Designing a minibinder against an alcohol dehydrogenase-like domain

A tryptophan on a target helix offers its broad indole ring to the binder, with several phenylalanines and histidines elsewhere in the site. The target is an alcohol dehydrogenase-like N-terminal domain-containing protein from sordariomyceta fungi, and the binder has 87 residues. All structures and changes in binding described here are predicted, and none is measured.

Target sequence: MSTQRNHDGLVLVGARVPYEVRKFPTVSPTGDEIRVNVKWTASTPLDLHQADGGLLVEYPMRTGSTGAGIVVEVGPDVKHFKIGDRVFGFAHQKPEWKTHQEYATAPEWVFGKVR

Starting binder: NEMWDKVRESQRDLVRKIKKSSTLSPEEAGRELIELLVMQFENLVFVHGASPEESEEFIDFMVDLMRKYGFDASELERRLREVKRRQ

Predicted structure:
Amino acid sequence: MSTQRNHDGLVLVGARVPYEVRKFPTVSPTGDEIRVNVKWTASTPLDLHQADGGLLVEYPMRTGSTGAGIVVEVGPDVKHFKIGDRVFGFAHQKPEWKTHQEYATAPEWVFGKVR
Amino acid sequence: NEMWDKVRESQRDLVRKIKKSSTLSPEEAGRELIELLVMQFENLVFVHGASPEESEEFIDFMVDLMRKYGFDASELERRLREVKRRQ
Repeated sequence: MSTQRNHDGLVLVGARVPYEVRKFPTVSPTGDEIRVNVKWTASTPLDLHQADGGLLVEYPMRTGSTGAGIVVEVGPDVKHFKIGDRVFGFAHQKPEWKTHQEYATAPEWVFGKVR
Repeated sequence: NEMWDKVRESQRDLVRKIKKSSTLSPEEAGRELIELLVMQFENLVFVHGASPEESEEFIDFMVDLMRKYGFDASELERRLREVKRRQ
């Protein structure tokens, strides 16, 4: 039985209710994925509409479509980032990509570099 | 290439989801889409090495995609062309 590392993330559990903090697996990146330690996030109009229940959502769901942080792990096929790079990204498609959590894991093409 | 297909599929999913959202006006939804698509395109060009030909194909794809879902893509196309000129 493997030991799974976990991290905190924000969860929307319904329209117009307070966010919850829950534990999620800190997934290891595969293929072209990077794992980012999220340091900064923003609330976008998209995030606000999910919280309001106006955008199509499947509650409970992780949140955060934009964010910035530091690359802490890279998958074997990653070409454009290395551990320690400062990155920002827009991530919407999968729960593991979301930015209102301690670690986001997504394909490298989700991200760009910051200075 | 395989990565570009994944990006296009992600962009289709994004536009479809925002179109299905009824809380933004069409104009607000269009503006939000433009900002997100332009940001992603900048990353494709300047970080992920999209060639001039690949960049042109992405512009055509994104503009057609917005129009398919009923958004005005004029401002998107202008902004994407500005990014491409810096390529």

That tryptophan is the target's Trp109. The binder meets it with Met3, Lys6, Val7 and Ser10 on helix 1 and His48 on helix 2, while the loop between the helices reaches the target's His49. Each step changes the binder and is compared with the baseline, the best design so far.

Step 1. What happens when Lys6Arg and Leu14Ile are made together in helix 1?

Result: Predicted binding is weaker, and the baseline stays. Lys6 lies against the target's Trp109, and Leu14 against its Phe90 and His92. The variant cannot be placed reliably, so its contacts are unknown. Both changes keep the chemical class but alter shape, and either could be responsible.

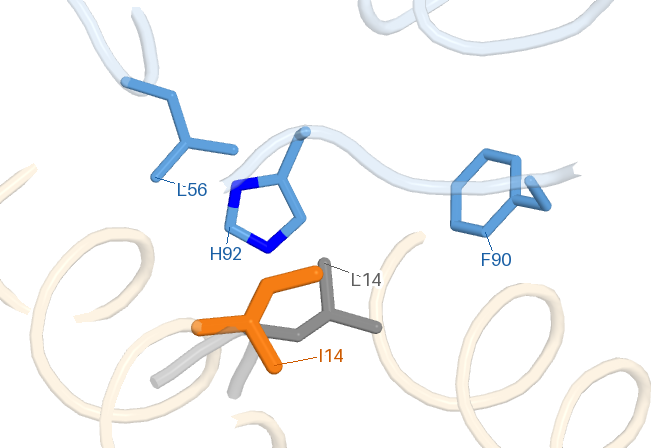
Leu14Ile near the target's Leu56, Phe90 and His92, with the old side chain gray, the new one orange and target residues blue. The close-ups each come from a single predicted structure, whose polar contacts are dashed; a bond that most other predictions lack is treated as absent in the text.

Step 2. How does Leu14Asp fare on its own?

Result: Predicted affinity decreases sharply, and Leu14 is kept. No dependable binding geometry emerges. A carboxylate beside the target's Phe90 would probably give up water without replacing the leucine's hydrophobic contact.

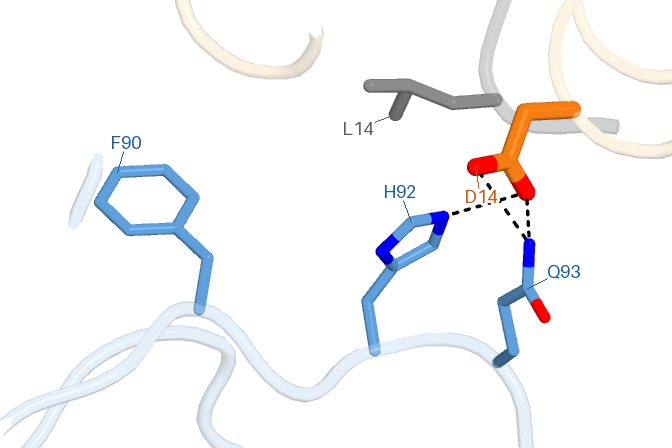
Leu14Asp beside the target's Phe90, His92 and Gln93.

Step 3. What does Asn43His do in helix 2?

Result: The variant is predicted to bind worse and is dropped. Asn43 sits against the target's Phe88, Phe111 and Gly112. The variant's placement is uncertain, but a ring may be too bulky so close to this strand.

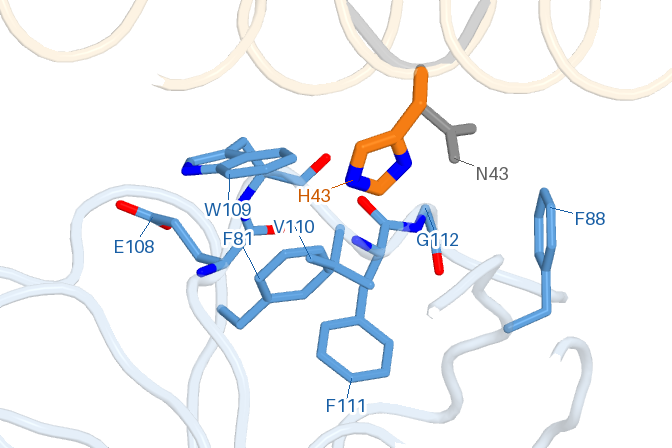
Asn43His, overlaid on the baseline pose, near the target's Phe88, Phe111 and Gly112.

Step 4. Further along helix 2, what follows from His48Arg?

Result: The change is computed to be unfavorable and is set aside. His48 touches the target's His80, Phe81, Glu108 and Trp109, and hydrogen-bonds to the backbone of Glu108 and Phe111. The variant has no trustworthy pose. Arginine can donate hydrogen bonds, but its length may put them out of register.

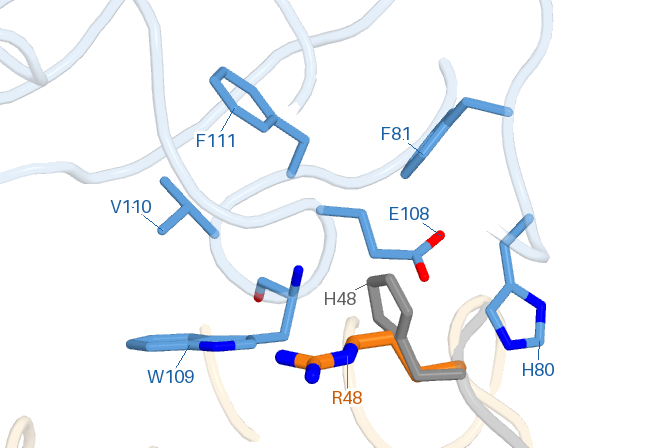
His48Arg, overlaid on the baseline pose, among the target's His80, Phe81, Glu108, Trp109 and Phe111.

Step 5. And His48Gln?

Result: Predicted binding weakens, so His48 remains. Again the model cannot settle on a pose. Glutamine has roughly histidine's reach and polarity, which suggests that the ring itself matters among these aromatic neighbors.

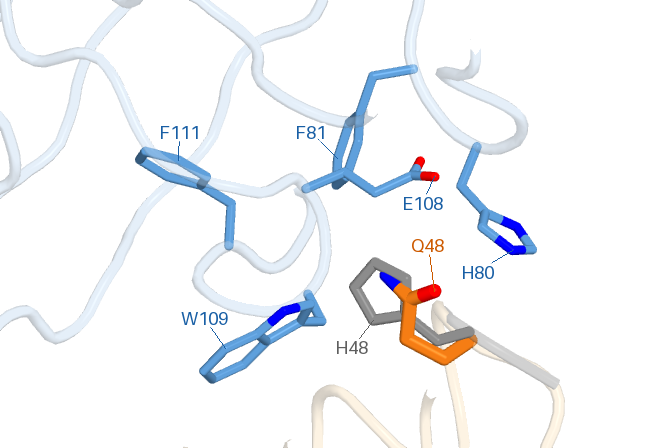
His48Gln with the target's His80, Phe81, Glu108, Trp109 and Phe111.

Step 6. What about His48Asp?

Result: This variant is predicted to bind much worse and is discarded. Its contacts cannot be read with confidence. Aspartate lacks the ring, cannot donate hydrogen bonds when charged, and would bring negative charge near the target's Glu108, which may explain the larger loss.

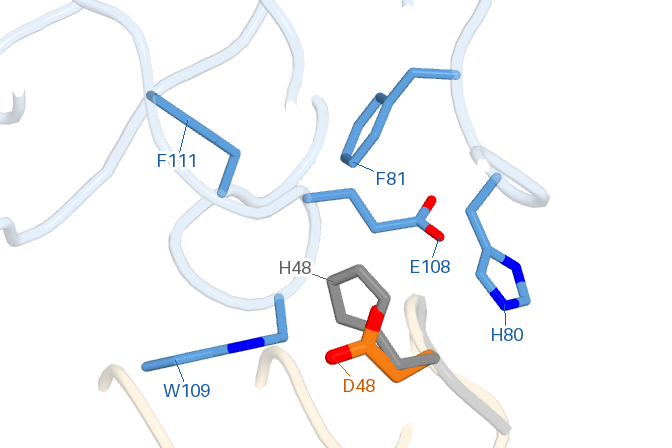
His48Asp, overlaid on the baseline pose, near the target's His80, Phe81, Glu108 and Phe111.

Step 7. What comes of the charge reversal Lys17Glu in helix 1?

Result: Predicted affinity decreases, and the baseline holds. Lys17 only grazes the target's Leu55, His92 and Gln93, and the variant finds no clear placement. Such light contacts do not explain the loss.

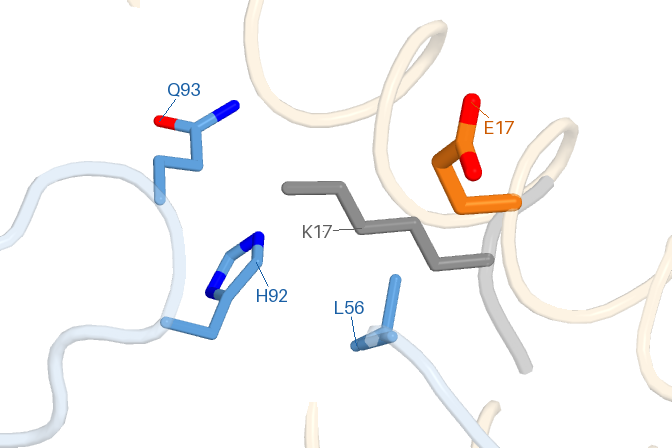
Lys17Glu near the target's Leu56, His92 and Gln93.

Step 8. How does helix 1 respond to Ser10Asn?

Result: Predicted binding is stronger, and this becomes the baseline. Ser10 makes two hydrogen bonds to the target's His92, one through its own backbone, and touches Trp109. Asn10 keeps the Trp109 contact but meets and hydrogen-bonds to Gln93 instead. The binder's Asp13 gains a bond to His92, and its Lys17 reaches the target's Leu56. The longer amide may seat the helix better along this polar loop.

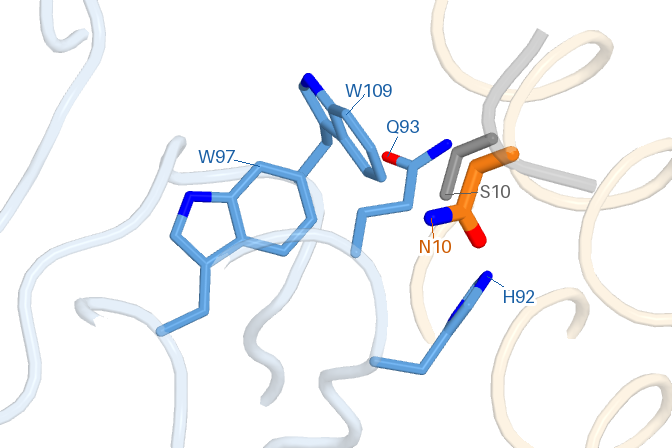
Ser10Asn among the target's His92, Gln93, Trp97 and Trp109.

Step 9. What is the effect of Met39Ala in helix 2?

Result: The change is computed to be unfavorable, and Met39 stays. Methionine spans the target's Phe88 and Phe90, whereas alanine reaches only Phe90. The binder's Leu14 also loses Phe90, and its Asp13 loses the bond to His92. A long nonpolar side chain seems to support the surrounding packing.

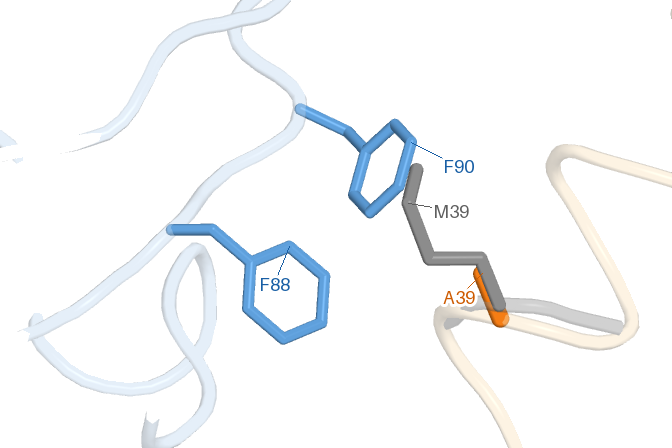
Met39Ala beside the target's Phe88 and Phe90.

Step 10. What does Asn43Leu do?

Result: Predicted affinity falls, and Asn43 is retained. In this baseline it rests against the target's Phe111 and Gly112, while the leucine variant has no reliable pose. Histidine and leucine are both larger than asparagine, so space may be tight here.

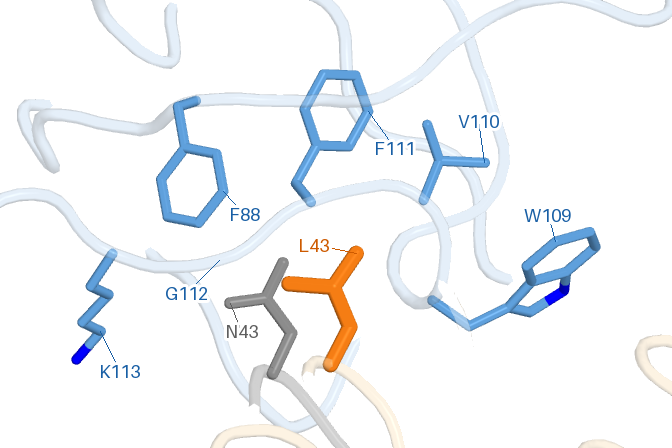
Asn43Leu near the target's Phe88, Phe111 and Gly112.

Step 11. How do Glu32Phe and His48Asn fare together in helix 2?

Result: Predicted binding is much weaker, and neither is kept. Glu32 touches the target's Pro45, and His48 holds its ring contacts and bonds to the target backbone. The variant's arrangement is unresolved. The loss fits the other His48 replacements, but the share due to Phe32 is unknown.

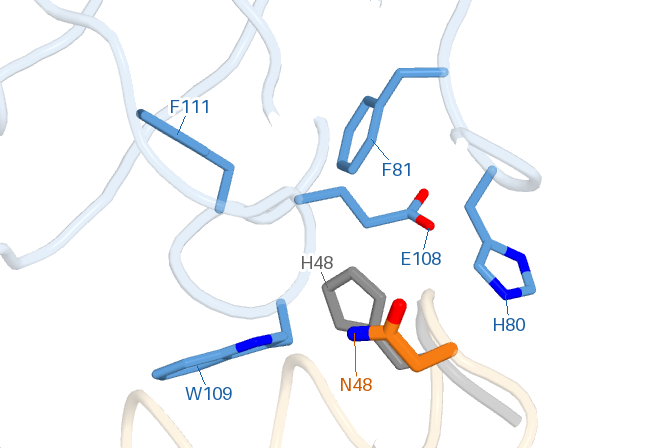
His48Asn among the target's His80, Phe81, Glu108, Trp109 and Phe111.

Step 12. What happens with Lys20His in helix 1 and Gln40Arg in helix 2?

Result: Predicted affinity increases, and both enter the baseline. Lys20 has no consistent target contact, and His20 only brushes the target's Gly54. Gln40 skims the target's Trp109, whereas Arg40 lies against Phe90 and Trp109 and hydrogen-bonds to the backbone of Phe90 and Val110. The binder's Lys17 loses its Leu56 contact. Arginine's reach and hydrogen-bond donors suit backbone carbonyls, though this step cannot divide the credit.

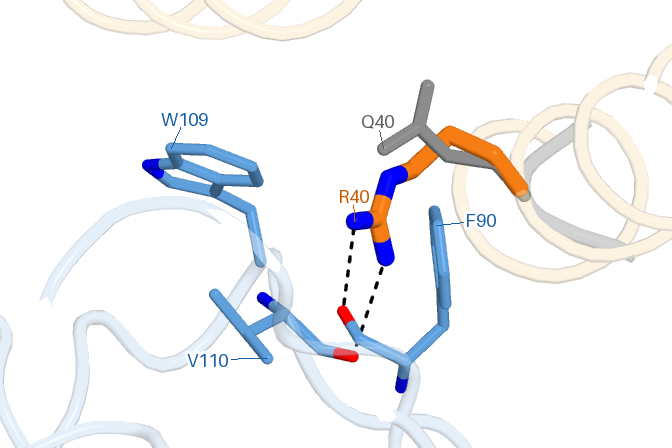
Gln40Arg with the target's Phe90, Trp109 and Val110.

Step 13. In the binder's loop, what does Leu24Met do?

Result: The design is predicted to bind better and becomes the baseline. Both side chains rest against the target's His49. The differences lie nearby, where the binder's Thr23 gains contact with the target's Gly54 and its Glu28 hydrogen-bonds to His49. Flexible, unbranched methionine may let these neighbors settle.

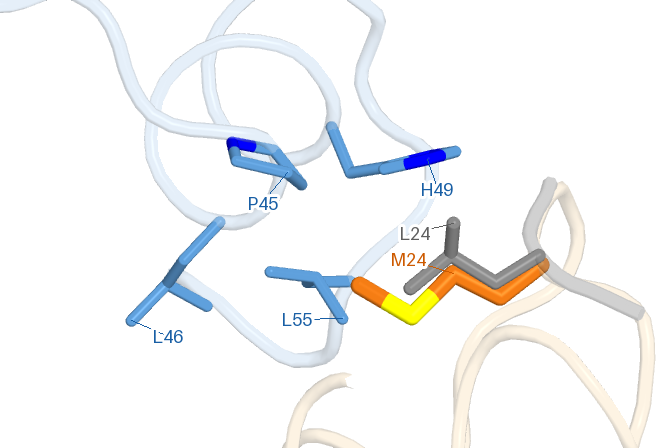
Leu24Met near the target's Pro45, Leu46, His49 and Leu55.

Step 14. What follows from Arg40Trp?

Result: The change is computed to be strongly unfavorable, so Arg40 stays. Tryptophan contacts the target's Phe90 and Trp109, and the binder's Asn10 gains contact with Gln93, but the bonds to the backbone of Phe90 and Val110 vanish. Aromatic packing apparently cannot replace them.

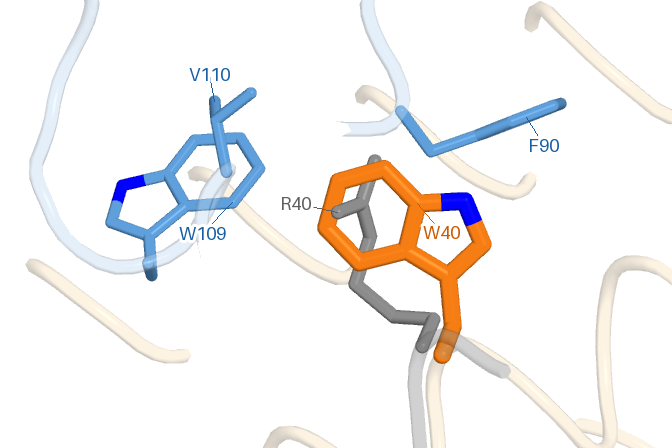
Arg40Trp beside the target's Phe90, Trp109 and Val110.

Step 15. How do Asp13Asn in helix 1 and Val47Ala in helix 2 fare as a pair?

Result: Predicted affinity drops steeply, and both are dropped. Asp13 now rests against the target's Gln93, which Asn13 hardly reaches. Val47 touches the target's Phe81, Gly112 and Lys113 and bonds to His80 through its own backbone, while Ala47 keeps only Gly112. The binder's Ile18 also loses the target's Leu46. Both positions give up contact, so neither can be singled out.

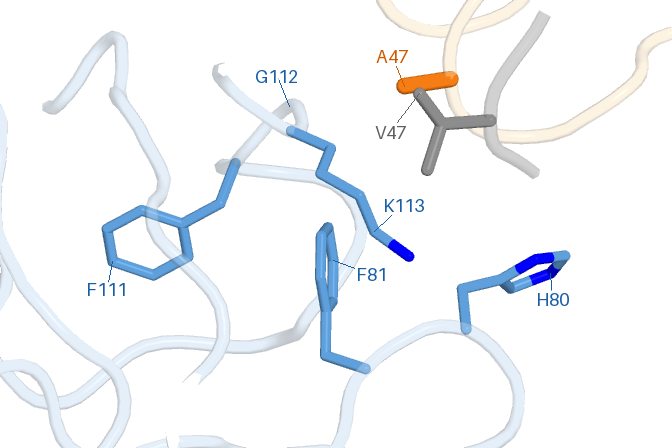
Val47Ala near the target's His80, Phe81, Gly112 and Lys113.

Step 16. What does the reversion Asn10Ser do in this setting?

Result: Predicted binding is weaker, and Asn10 is kept. Serine retains the target's Trp109 and the bond to Gln93, and trades packing against His92 for a backbone hydrogen bond to it. The binder's Arg40 even gains a bond to the Trp109 backbone. These contacts do not readily explain the loss, but the outcome agrees with step 8.

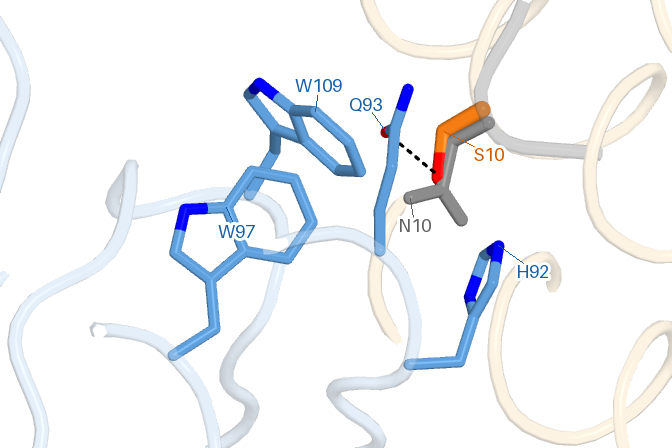
Asn10Ser among the target's His92, Gln93, Trp97 and Trp109.

Step 17. What about Arg40Asn?

Result: The variant is predicted to bind far worse and is set aside. Asn40 only grazes the target's Trp109 and makes neither of arginine's bonds to the backbone. The binder's Asn10 loses its bond to Gln93, and its Ile18 loses Leu46. Together with step 14, this suggests that position 40 needs both length and well-placed donors.

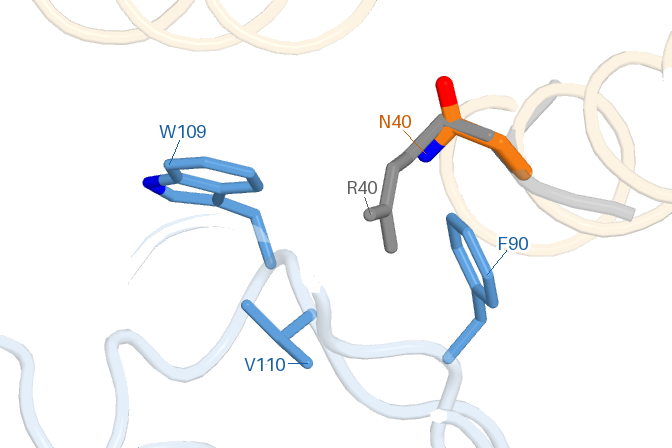
Arg40Asn with the target's Phe90, Trp109 and Val110.

Step 18. What comes of Asn10Gly in helix 1 with Glu28Lys in helix 2?

Result: Predicted affinity decreases greatly, and the baseline stands. Asn10 engages the target's His92, Gln93 and Trp109, and Glu28 touches and hydrogen-bonds to its His49. The variant yields no credible pose. Glycine removes a side chain and can loosen a helix, while lysine reverses a charge, so either could contribute.

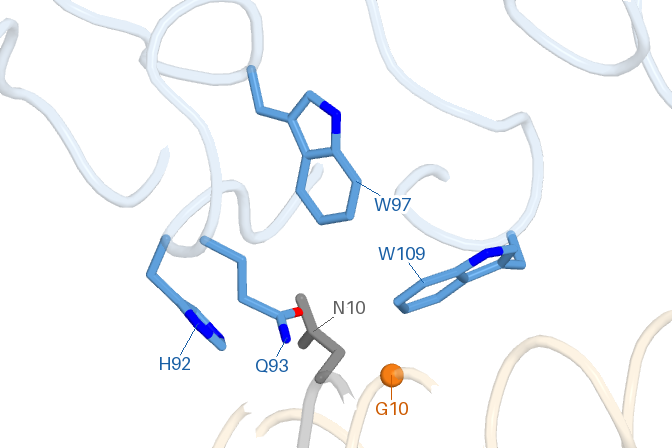
Asn10Gly near the target's His92, Gln93, Trp97 and Trp109.

Step 19. How does Glu9Lys fare in helix 1?

Result: The change is computed to be unfavorable and is not kept. Both side chains make only glancing contact with the target's Gln93, so the contacts offer no explanation.

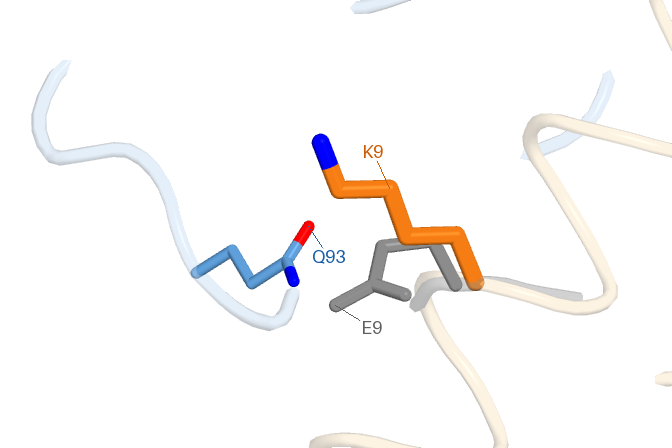
Glu9Lys beside the target's Gln93.

The best design is the baseline from step 13, carrying Ser10Asn, Lys20His, Leu24Met and Gln40Arg. It is predicted to bind much better than the start, with a confidently modelled interface.

Final binder: NEMWDKVRENQRDLVRKIKHSSTMSPEEAGRELIELLVMRFENLVFVHGASPEESEEFIDFMVDLMRKYGFDASELERRLREVKRRQ

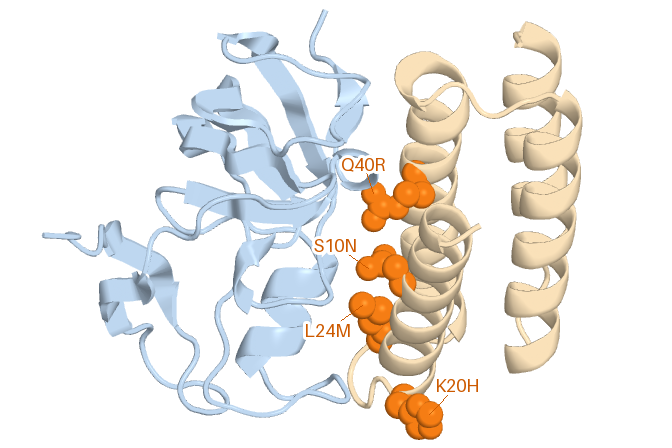
The whole final complex, with the target pale blue, the binder pale orange and side chains that differ from the start as orange spheres.

For this target, the predictions favor two binder residues that combine contact with Trp109 and hydrogen bonds to the target backbone: a long, donor-rich arginine at 40 and a histidine ring at 48. They favor nonpolar Leu14 and Met39 over the target's Phe90 and Phe88, a compact asparagine at 43, an asparagine at 10 reaching the target's Gln93, and a flexible methionine at 24 against its His49. The binder's Val47 and Glu28 also make contacts worth preserving, though neither is tested alone.

The predictions disfavor acids at binder positions 14 and 48, any tested replacement of Arg40 or His48, larger side chains at 43, and trimming Met39 to alanine. They also disfavor charge reversals at 9 and 17, even though those positions make little direct contact.